# Editing a minibinder against a WhiB family regulator

The target is a WhiB family transcriptional regulator from Scardovia wiggsiae.

Target sequence: MTSFRKTSAVRGKGSSVMAWQEAARCRGLSARRADELFFAERPTRSGTAQAVLFCHQCPVRCECAALGLAYSFEQGIFGGLPFYARKALRVLFYERVEVDHRAFERAAVRDRFVAFRDFIDKDPEVLVEAVVKGREDAHAAQRRRQATQPVQRVSRVPVGESVPMGAQGILF

Starting binder: QSSPYAHHVKEFLKSKEFKSLPPENQKELEYLLYKYADKGGFLTEKSLKAIVRDLRSKGKYDLAKIFKKLFGMEDFP

The two are predicted to dock like this:
Amino acid sequence: MTSFRKTSAVRGKGSSVMAWQEAARCRGLSARRADELFFAERPTRSGTAQAVLFCHQCPVRCECAALGLAYSFEQGIFGGLPFYARKALRVLFYERVEVDHRAFERAAVRDRFVAFRDFIDKDPEVLVEAVVKGREDAHAAQRRRQATQPVQRVSRVPVGESVPMGAQGILF
Amino acid sequence: QSSPYAHHVKEFLKSKEFKSLPPENQKELEYLLYKYADKGGFLTEKSLKAIVRDLRSKGKYDLAKIFKKLFGMEDFP
């Protein structure tokens, strides 16, 4: 219910959580290109990097990322953040912003959007932190899955003997 | 044959806010979202206002109020 009054900066201040989209860089793309760039069925490292670079130049990337957080979208790239990075960004938000988690998750979508947008806008470097943390978290999760599966392990050898270096499961 | 409007509308349709609605409301709003989304699947401010106007023209004022809440439009008349 309480709206936040702005004193100096008004950015994407439409009456809805979607008002910022008029300024989005990706509006210049065809629907097919937007799907390929941001919603690839089989994402590649190169394709994801291309989307991240594209969104970096978007004047409303903070609002776009905040939208993905406010609705907890699970697919696609929003504000240059794939889902694994948006999960990490949510963790960073709860670590640094003092809110009652239960009350916040029940808040109106506008209040959640504004809180996420303001968090990102105050420190846009958090978007980079989210990508780095998100990759690290995804790598750790992949290693846990591989460690719990029946896979052939490298045999241990006595001191003084070489061990073939086996390929490790790598996330990507 | 892929839907050119898919990505923003599709993700919203999976959200807990939308899924919590009665099935009749989900069906009608899904139709309106696809009808009024722009090229590329964006739910722009113009799209959202058009949906509210459509609902009001049909006398569906309660659903229009619900819709405005789903998109943070409570401040709109």

All structures here, and every gain, loss or lack of change in binding, are computed estimates rather than measurements.

## Around target Tyr71 and Arg27

Binder Leu70, in helix 5, hydrogen-bonds through its backbone to target Tyr71. What does L70Q do?

Prediction: Binding is greatly reduced, and the mutant has no reliable placement. Glutamine keeps the same backbone, so the nonpolar side chain probably matters, perhaps by holding the helix in position.

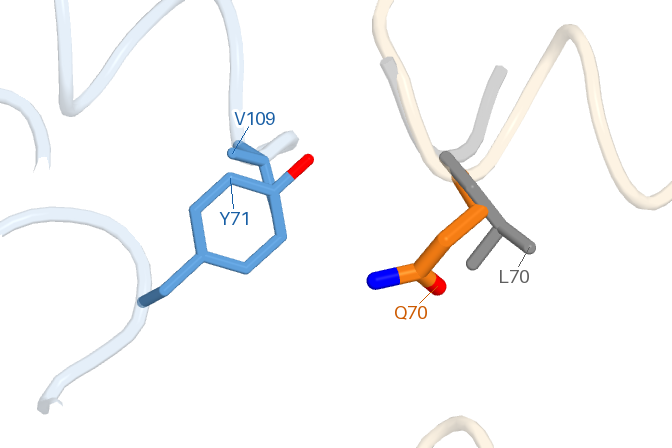
L70Q beside target Tyr71 and Val109, with the old side chain gray, the new one orange and target residues blue. The close-ups each come from a single predicted structure, whose polar contacts are dashed; a bond that most other predictions lack is treated as absent in the text.

Binder Phe12 rests on target Tyr71, which binder Ser15 grazes, while binder Glu74 brushes target Ala108 and Arg110. What follows from F12N, S15Q and E74A?

Prediction: Binding drops sharply, leaving the complex uncertain. Losing ring-to-ring packing is a plausible cause, though the edits cannot be separated.

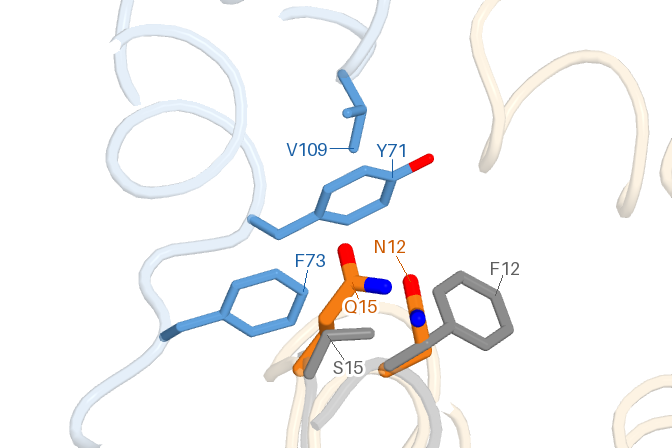
F12N and S15Q near target Tyr71, Phe73 and Val109.

Binder Asp38, in a loop, forms a salt bridge with target Arg27. How does D38Y fare?

Prediction: Binding is heavily impaired, and no dependable pose emerges. Arg27 probably needs a negative partner, which tyrosine cannot supply. The starting design remains the incumbent, the best so far.

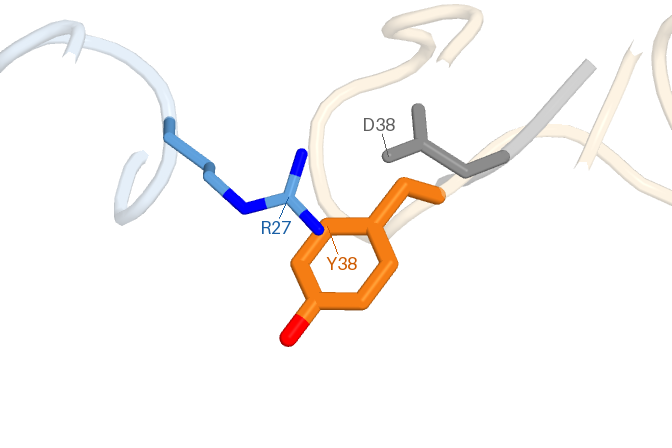
D38Y with target Arg27.

## Helix 1 and the target's nonpolar patch

Binder His7 lies against target Phe39. Binder His8 touches target Phe78 and hydrogen-bonds to Gln21. What happens with H7N and H8F?

Prediction: Binding is improved, and this mutant becomes the incumbent. Asn7 stays on Phe39, while Phe8 exchanges the Gln21 bond for packing among target Met18, Leu67, Phe73 and Phe78. That greasy patch likely suits phenylalanine better than histidine, although neither edit is tested alone.

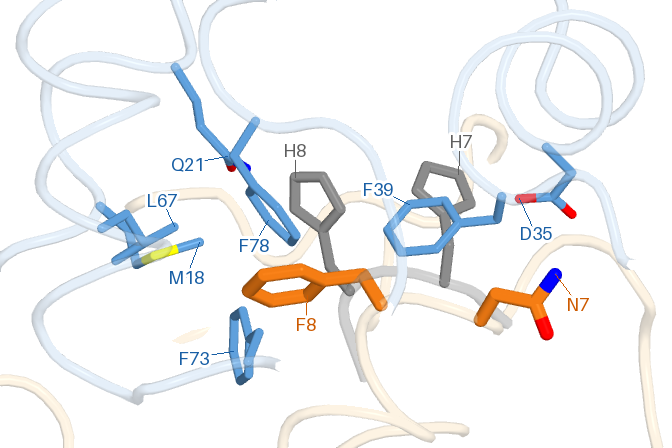
H8F and H7N among target Met18, Gln21, Phe39, Leu67, Phe73 and Phe78.

Binder Phe8 now occupies that patch, Asp38 pairs with target Arg27, and Leu70 bonds to target Tyr71. What about F8M, D38L and L70Y?

Prediction: Binding is much reduced, with no trustworthy arrangement of the chains. Losing Asp38's charge or replacing Leu70 might suffice, so methionine at position 8 cannot be judged.

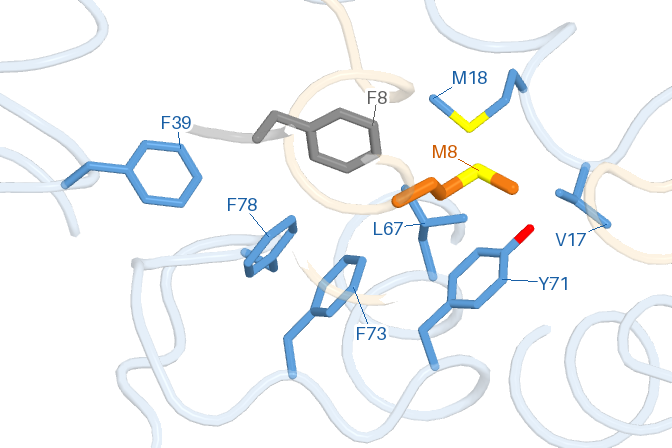
F8M, laid onto the earlier design's pose, near target Met18, Leu67, Phe73 and Phe78.

Binder Phe8 sits in the patch, Phe12 meets target Tyr71, and Phe76 has no lasting contact. What do F8W, F12I and F76H bring?

Prediction: Binding is strongly impaired. The binder shifts, and Trp8 touches target Met18, Gln21 and Phe78 but misses Leu67 and Phe73. Ile12 meets Tyr71 and Phe73, and His76 stays free. Tryptophan may be too bulky, though the other edits could contribute.

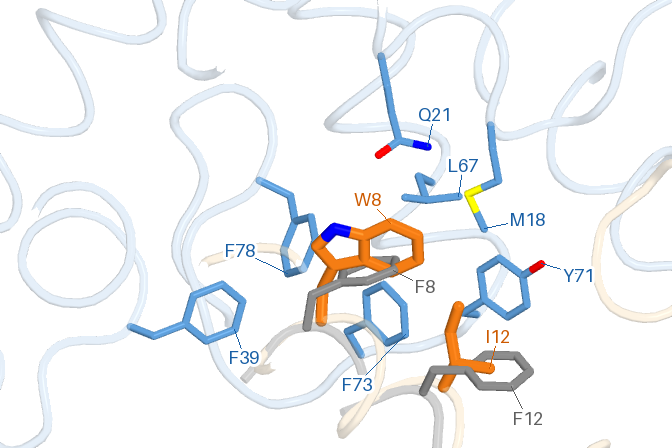
F8W and F12I with target Met18, Gln21, Tyr71, Phe73 and Phe78.

## The loops and the target's N-terminal stretch

Binder Asp75, in the tail, has no persistent target contact. Does D75E matter?

Prediction: Binding is improved, so Glu75 joins the incumbent. It only grazes target Lys13 and Gly14. The longer acid may bring its charge nearer the lysine, but such light contact explains little.

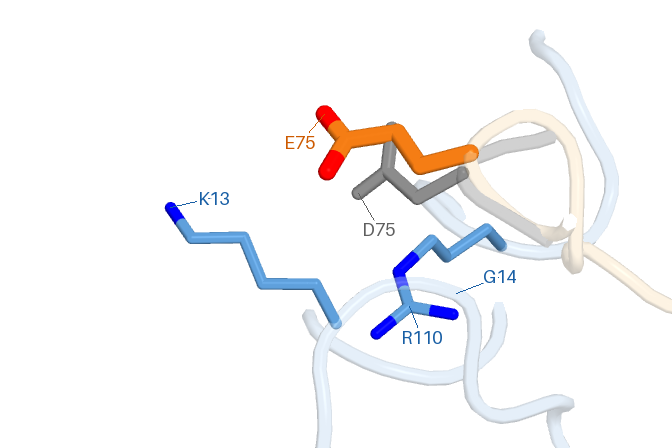
D75E near target Lys13, Gly14 and Arg110.

Binder Phe42 lies on target Gln21, Cys26 and Arg27, and the Leu43 backbone bonds to Gln21. Binder Glu45, in helix 4, touches target Ser15 and Ala19 and hydrogen-bonds to Ser16. What comes of F42I, L43F and E45A?

Prediction: Binding falls steeply. Ile42 and Ala45 hold no regular contacts, Phe43 only skims Gln21, and the binder moves, breaking Asp38's salt bridge. Together the edits probably unseat this side of the interface.

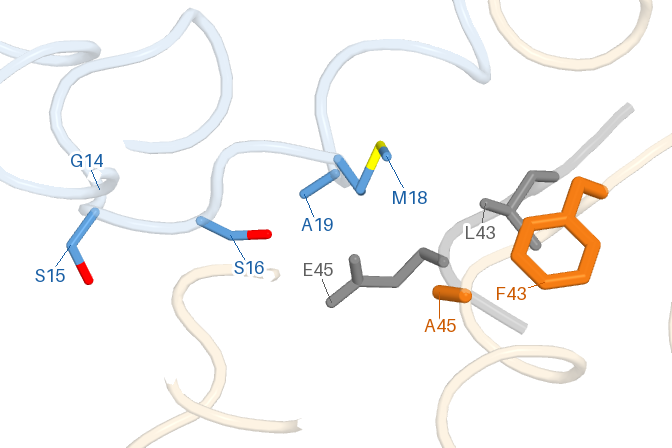
E45A and L43F near target Ser15, Ser16, Met18 and Ala19.

Binder Glu17 touches target Val109 and forms a salt bridge with Arg112. Binder Leu48 contacts target Met18, and binder Phe76 now lies against target Gly14. How do E17K, L48V and F76W perform?

Prediction: Binding is greatly reduced, and the docking becomes uncertain. Lysine facing Arg112 should be repelled, though the other edits may share the blame.

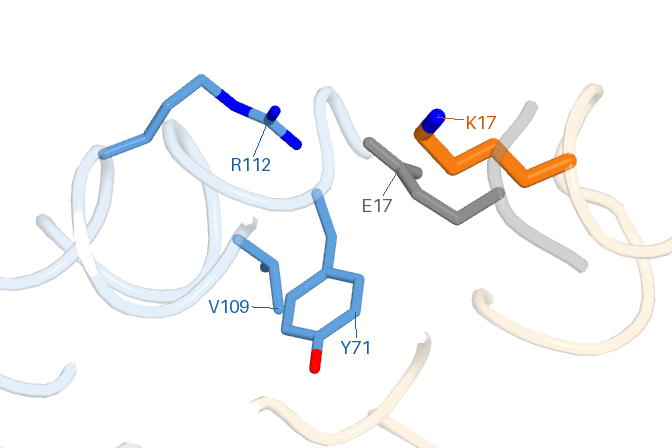
E17K with target Tyr71, Val109 and Arg112.

Binder Asp38 and Phe42 meet target Arg27, while Glu45 bonds to both the side chain and backbone of target Ser16. What is the effect of D38E, F42W and E45Q?

Prediction: Binding is reduced. Glu38 keeps the salt bridge and Trp42 adds target Ala24, but Gln45 loses the bond to Ser16's backbone. A neutral amide may accept hydrogen bonds less well here, though this is not isolated.

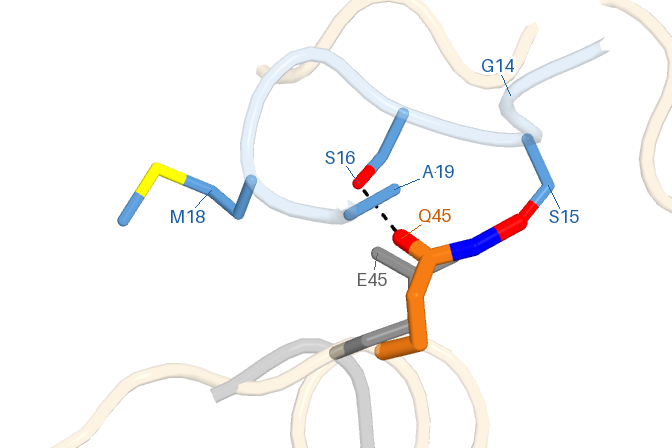
E45Q beside target Ser15, Ser16 and Ala19.

Binder Thr44 brushes target Gln21 and Arg27, Leu48 touches Met18, and Leu70 bonds to Tyr71. What results from T44G, L48Q and L70F?

Prediction: Binding suffers badly, and no convincing complex forms. Replacing either leucine could disturb nonpolar packing, and glycine may loosen the loop. The D75E mutant remains the incumbent.

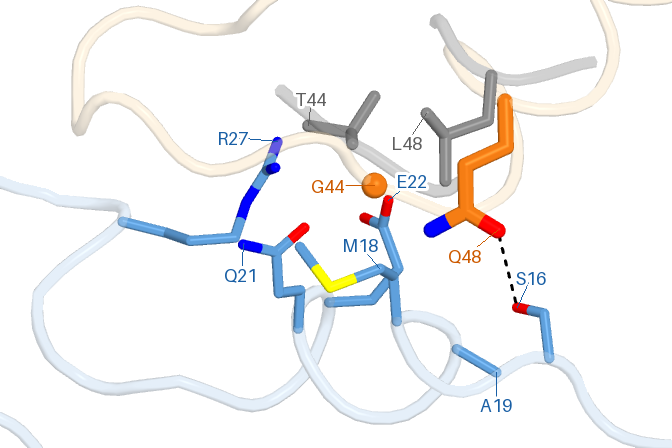
L48Q and T44G near target Met18, Gln21 and Arg27.

## The binder's N-terminal end

Binder Tyr5 grazes target Ala31 and Asp35. Binder Glu11 lies on target Phe73 and Gln75 and bonds to the backbone of target Glu74. What do Y5H and E11Q do?

Prediction: The pair impairs binding. His5 makes no stable contact, while Gln11 keeps its packing but bonds to Gln75 instead. The lost backbone bond may matter, though Y5H complicates that reading.

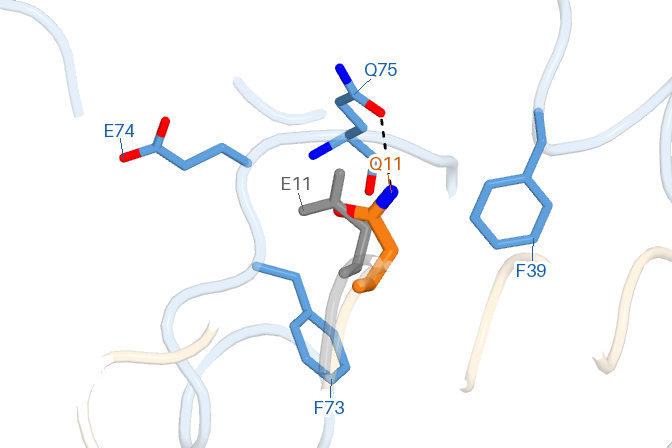
E11Q with target Phe39, Phe73, Glu74 and Gln75.

Binder Ser3 has no settled partner, Tyr5 skims target Ala31 and Asp35, and binder Ser15 skims target Tyr71. How do S3K, Y5K and S15T fare?

Prediction: Binding is improved, and all three edits enter the incumbent. Thr15 nestles against target Tyr71 and Phe73, Lys5 lightly touches the acidic Asp35 and Glu41, and Lys3 remains free. Elsewhere, binder Glu75 settles against Lys13, while Phe42 leaves Gln21 and Arg27. Threonine's extra methyl and complementary charge may both help.

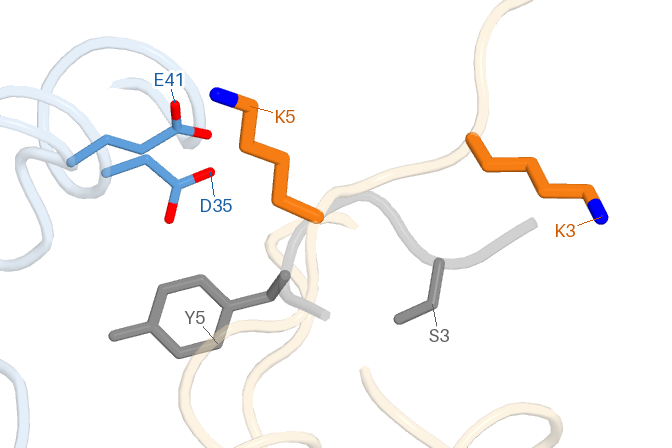
Y5K and S3K near target Asp35 and Glu41, with the old binder laid onto the new pose.

## Helix 5 and the tail

Binder Leu70 and Gly72 make backbone hydrogen bonds to target Tyr71 and Arg110, respectively. What happens with L70I and G72L?

Prediction: Binding is sharply reduced. Ile70 keeps its bond, but Leu72 loses the Arg110 bond and lies on target Ser16, while binder Phe8 loses Met18. The turn may need glycine's flexibility, or helix 5 may need leucine's shape.

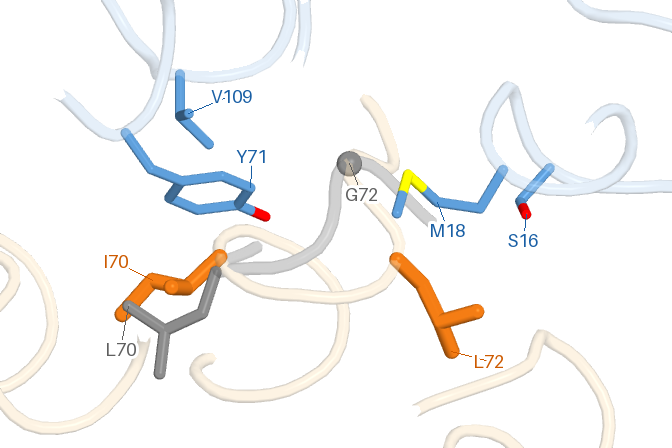
G72L and L70I near target Ser16, Met18 and Tyr71, with the old binder laid onto the new pose.

Binder Phe71 makes a backbone-to-backbone hydrogen bond with target Val17. What does F71V do?

Prediction: The loss in binding is large. The bond survives, though binder Glu75 leaves target Lys13. The contacts hardly explain so large an effect, but the ring may support the binder's local structure.

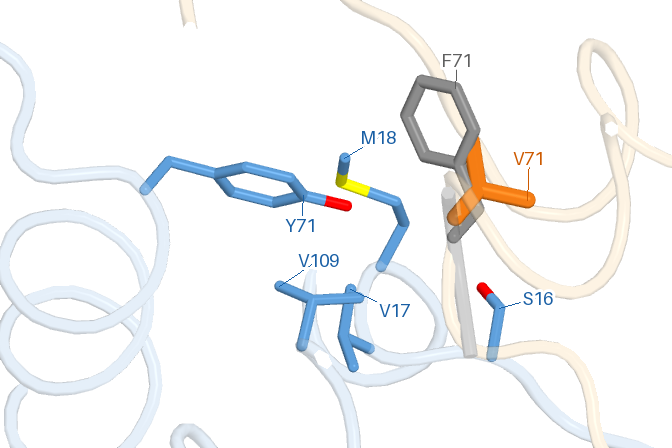
F71V beside target Val17, Met18 and Tyr71.

What if that same Phe71, bonded to target Val17, receives the edit F71M?

Prediction: Binding is again greatly impaired. Met71 loses the bond and merely brushes target Val17, Met18, Tyr71 and Val109. Since valine also fares poorly, a nonpolar side chain seems insufficient without phenylalanine's size and shape.

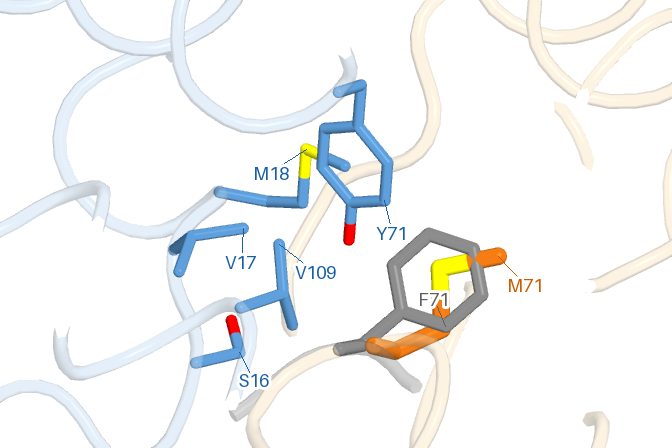
F71M beside target Val17, Met18, Tyr71 and Val109.

Binder Glu75 rests against target Lys13. What follows from E75T?

Prediction: Binding is reduced, and the incumbent stands. Thr75 gives up Lys13 and bonds to the backbone of target Gly14. Glutamate outperforms both aspartate and threonine, suggesting that reach matters, perhaps along with charge.

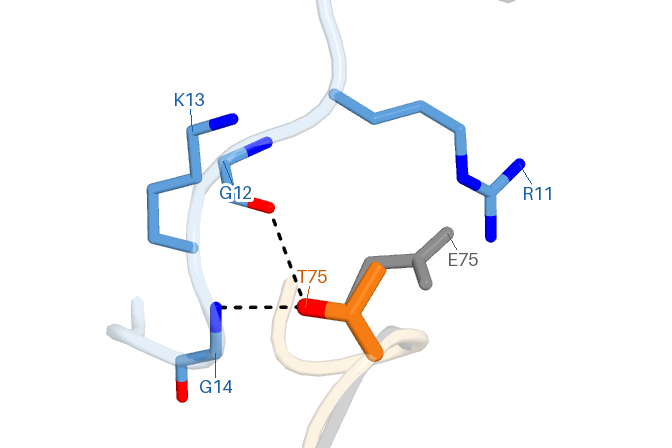
E75T near target Arg11, Gly12, Lys13 and Gly14.

## What the target asks of a binder

The best design carries S3K, Y5K, H7N, H8F, S15T and D75E. Its predicted binding is greatly improved over the start, with a confidently modelled interface.

Final binder: QSKPKANFVKEFLKTKEFKSLPPENQKELEYLLYKYADKGGFLTEKSLKAIVRDLRSKGKYDLAKIFKKLFGMEEFP

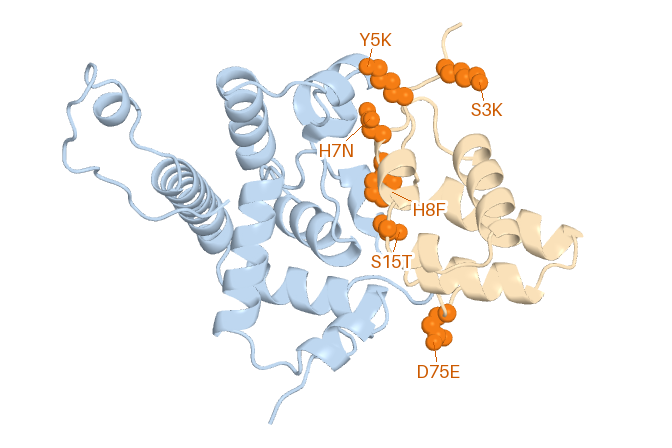
The final complex, with the target pale blue, the binder pale orange and side chains that differ from the start as orange spheres.

The predictions favor phenylalanine at binder position 8, among target Met18, Leu67, Phe73 and Phe78, with Phe12 and Thr15 against target Tyr71 and Leu48 against Met18. Around this center they favor acidic binder residues: Asp38 for Arg27, Glu17 for Arg112, Glu45 for Ser16, Glu11 for Gln75's backbone and Glu75 near Lys13. Binder Leu70, Phe71 and Gly72 supply backbone bonds to target Tyr71, Val17 and Arg110.

Evidence is clearest at binder positions 38, 70, 71 and 75, where edits are tested alone. The predictions argue against removing the acids, crowding position 8, or replacing Leu70 or Phe71, even with side chains of similar chemistry.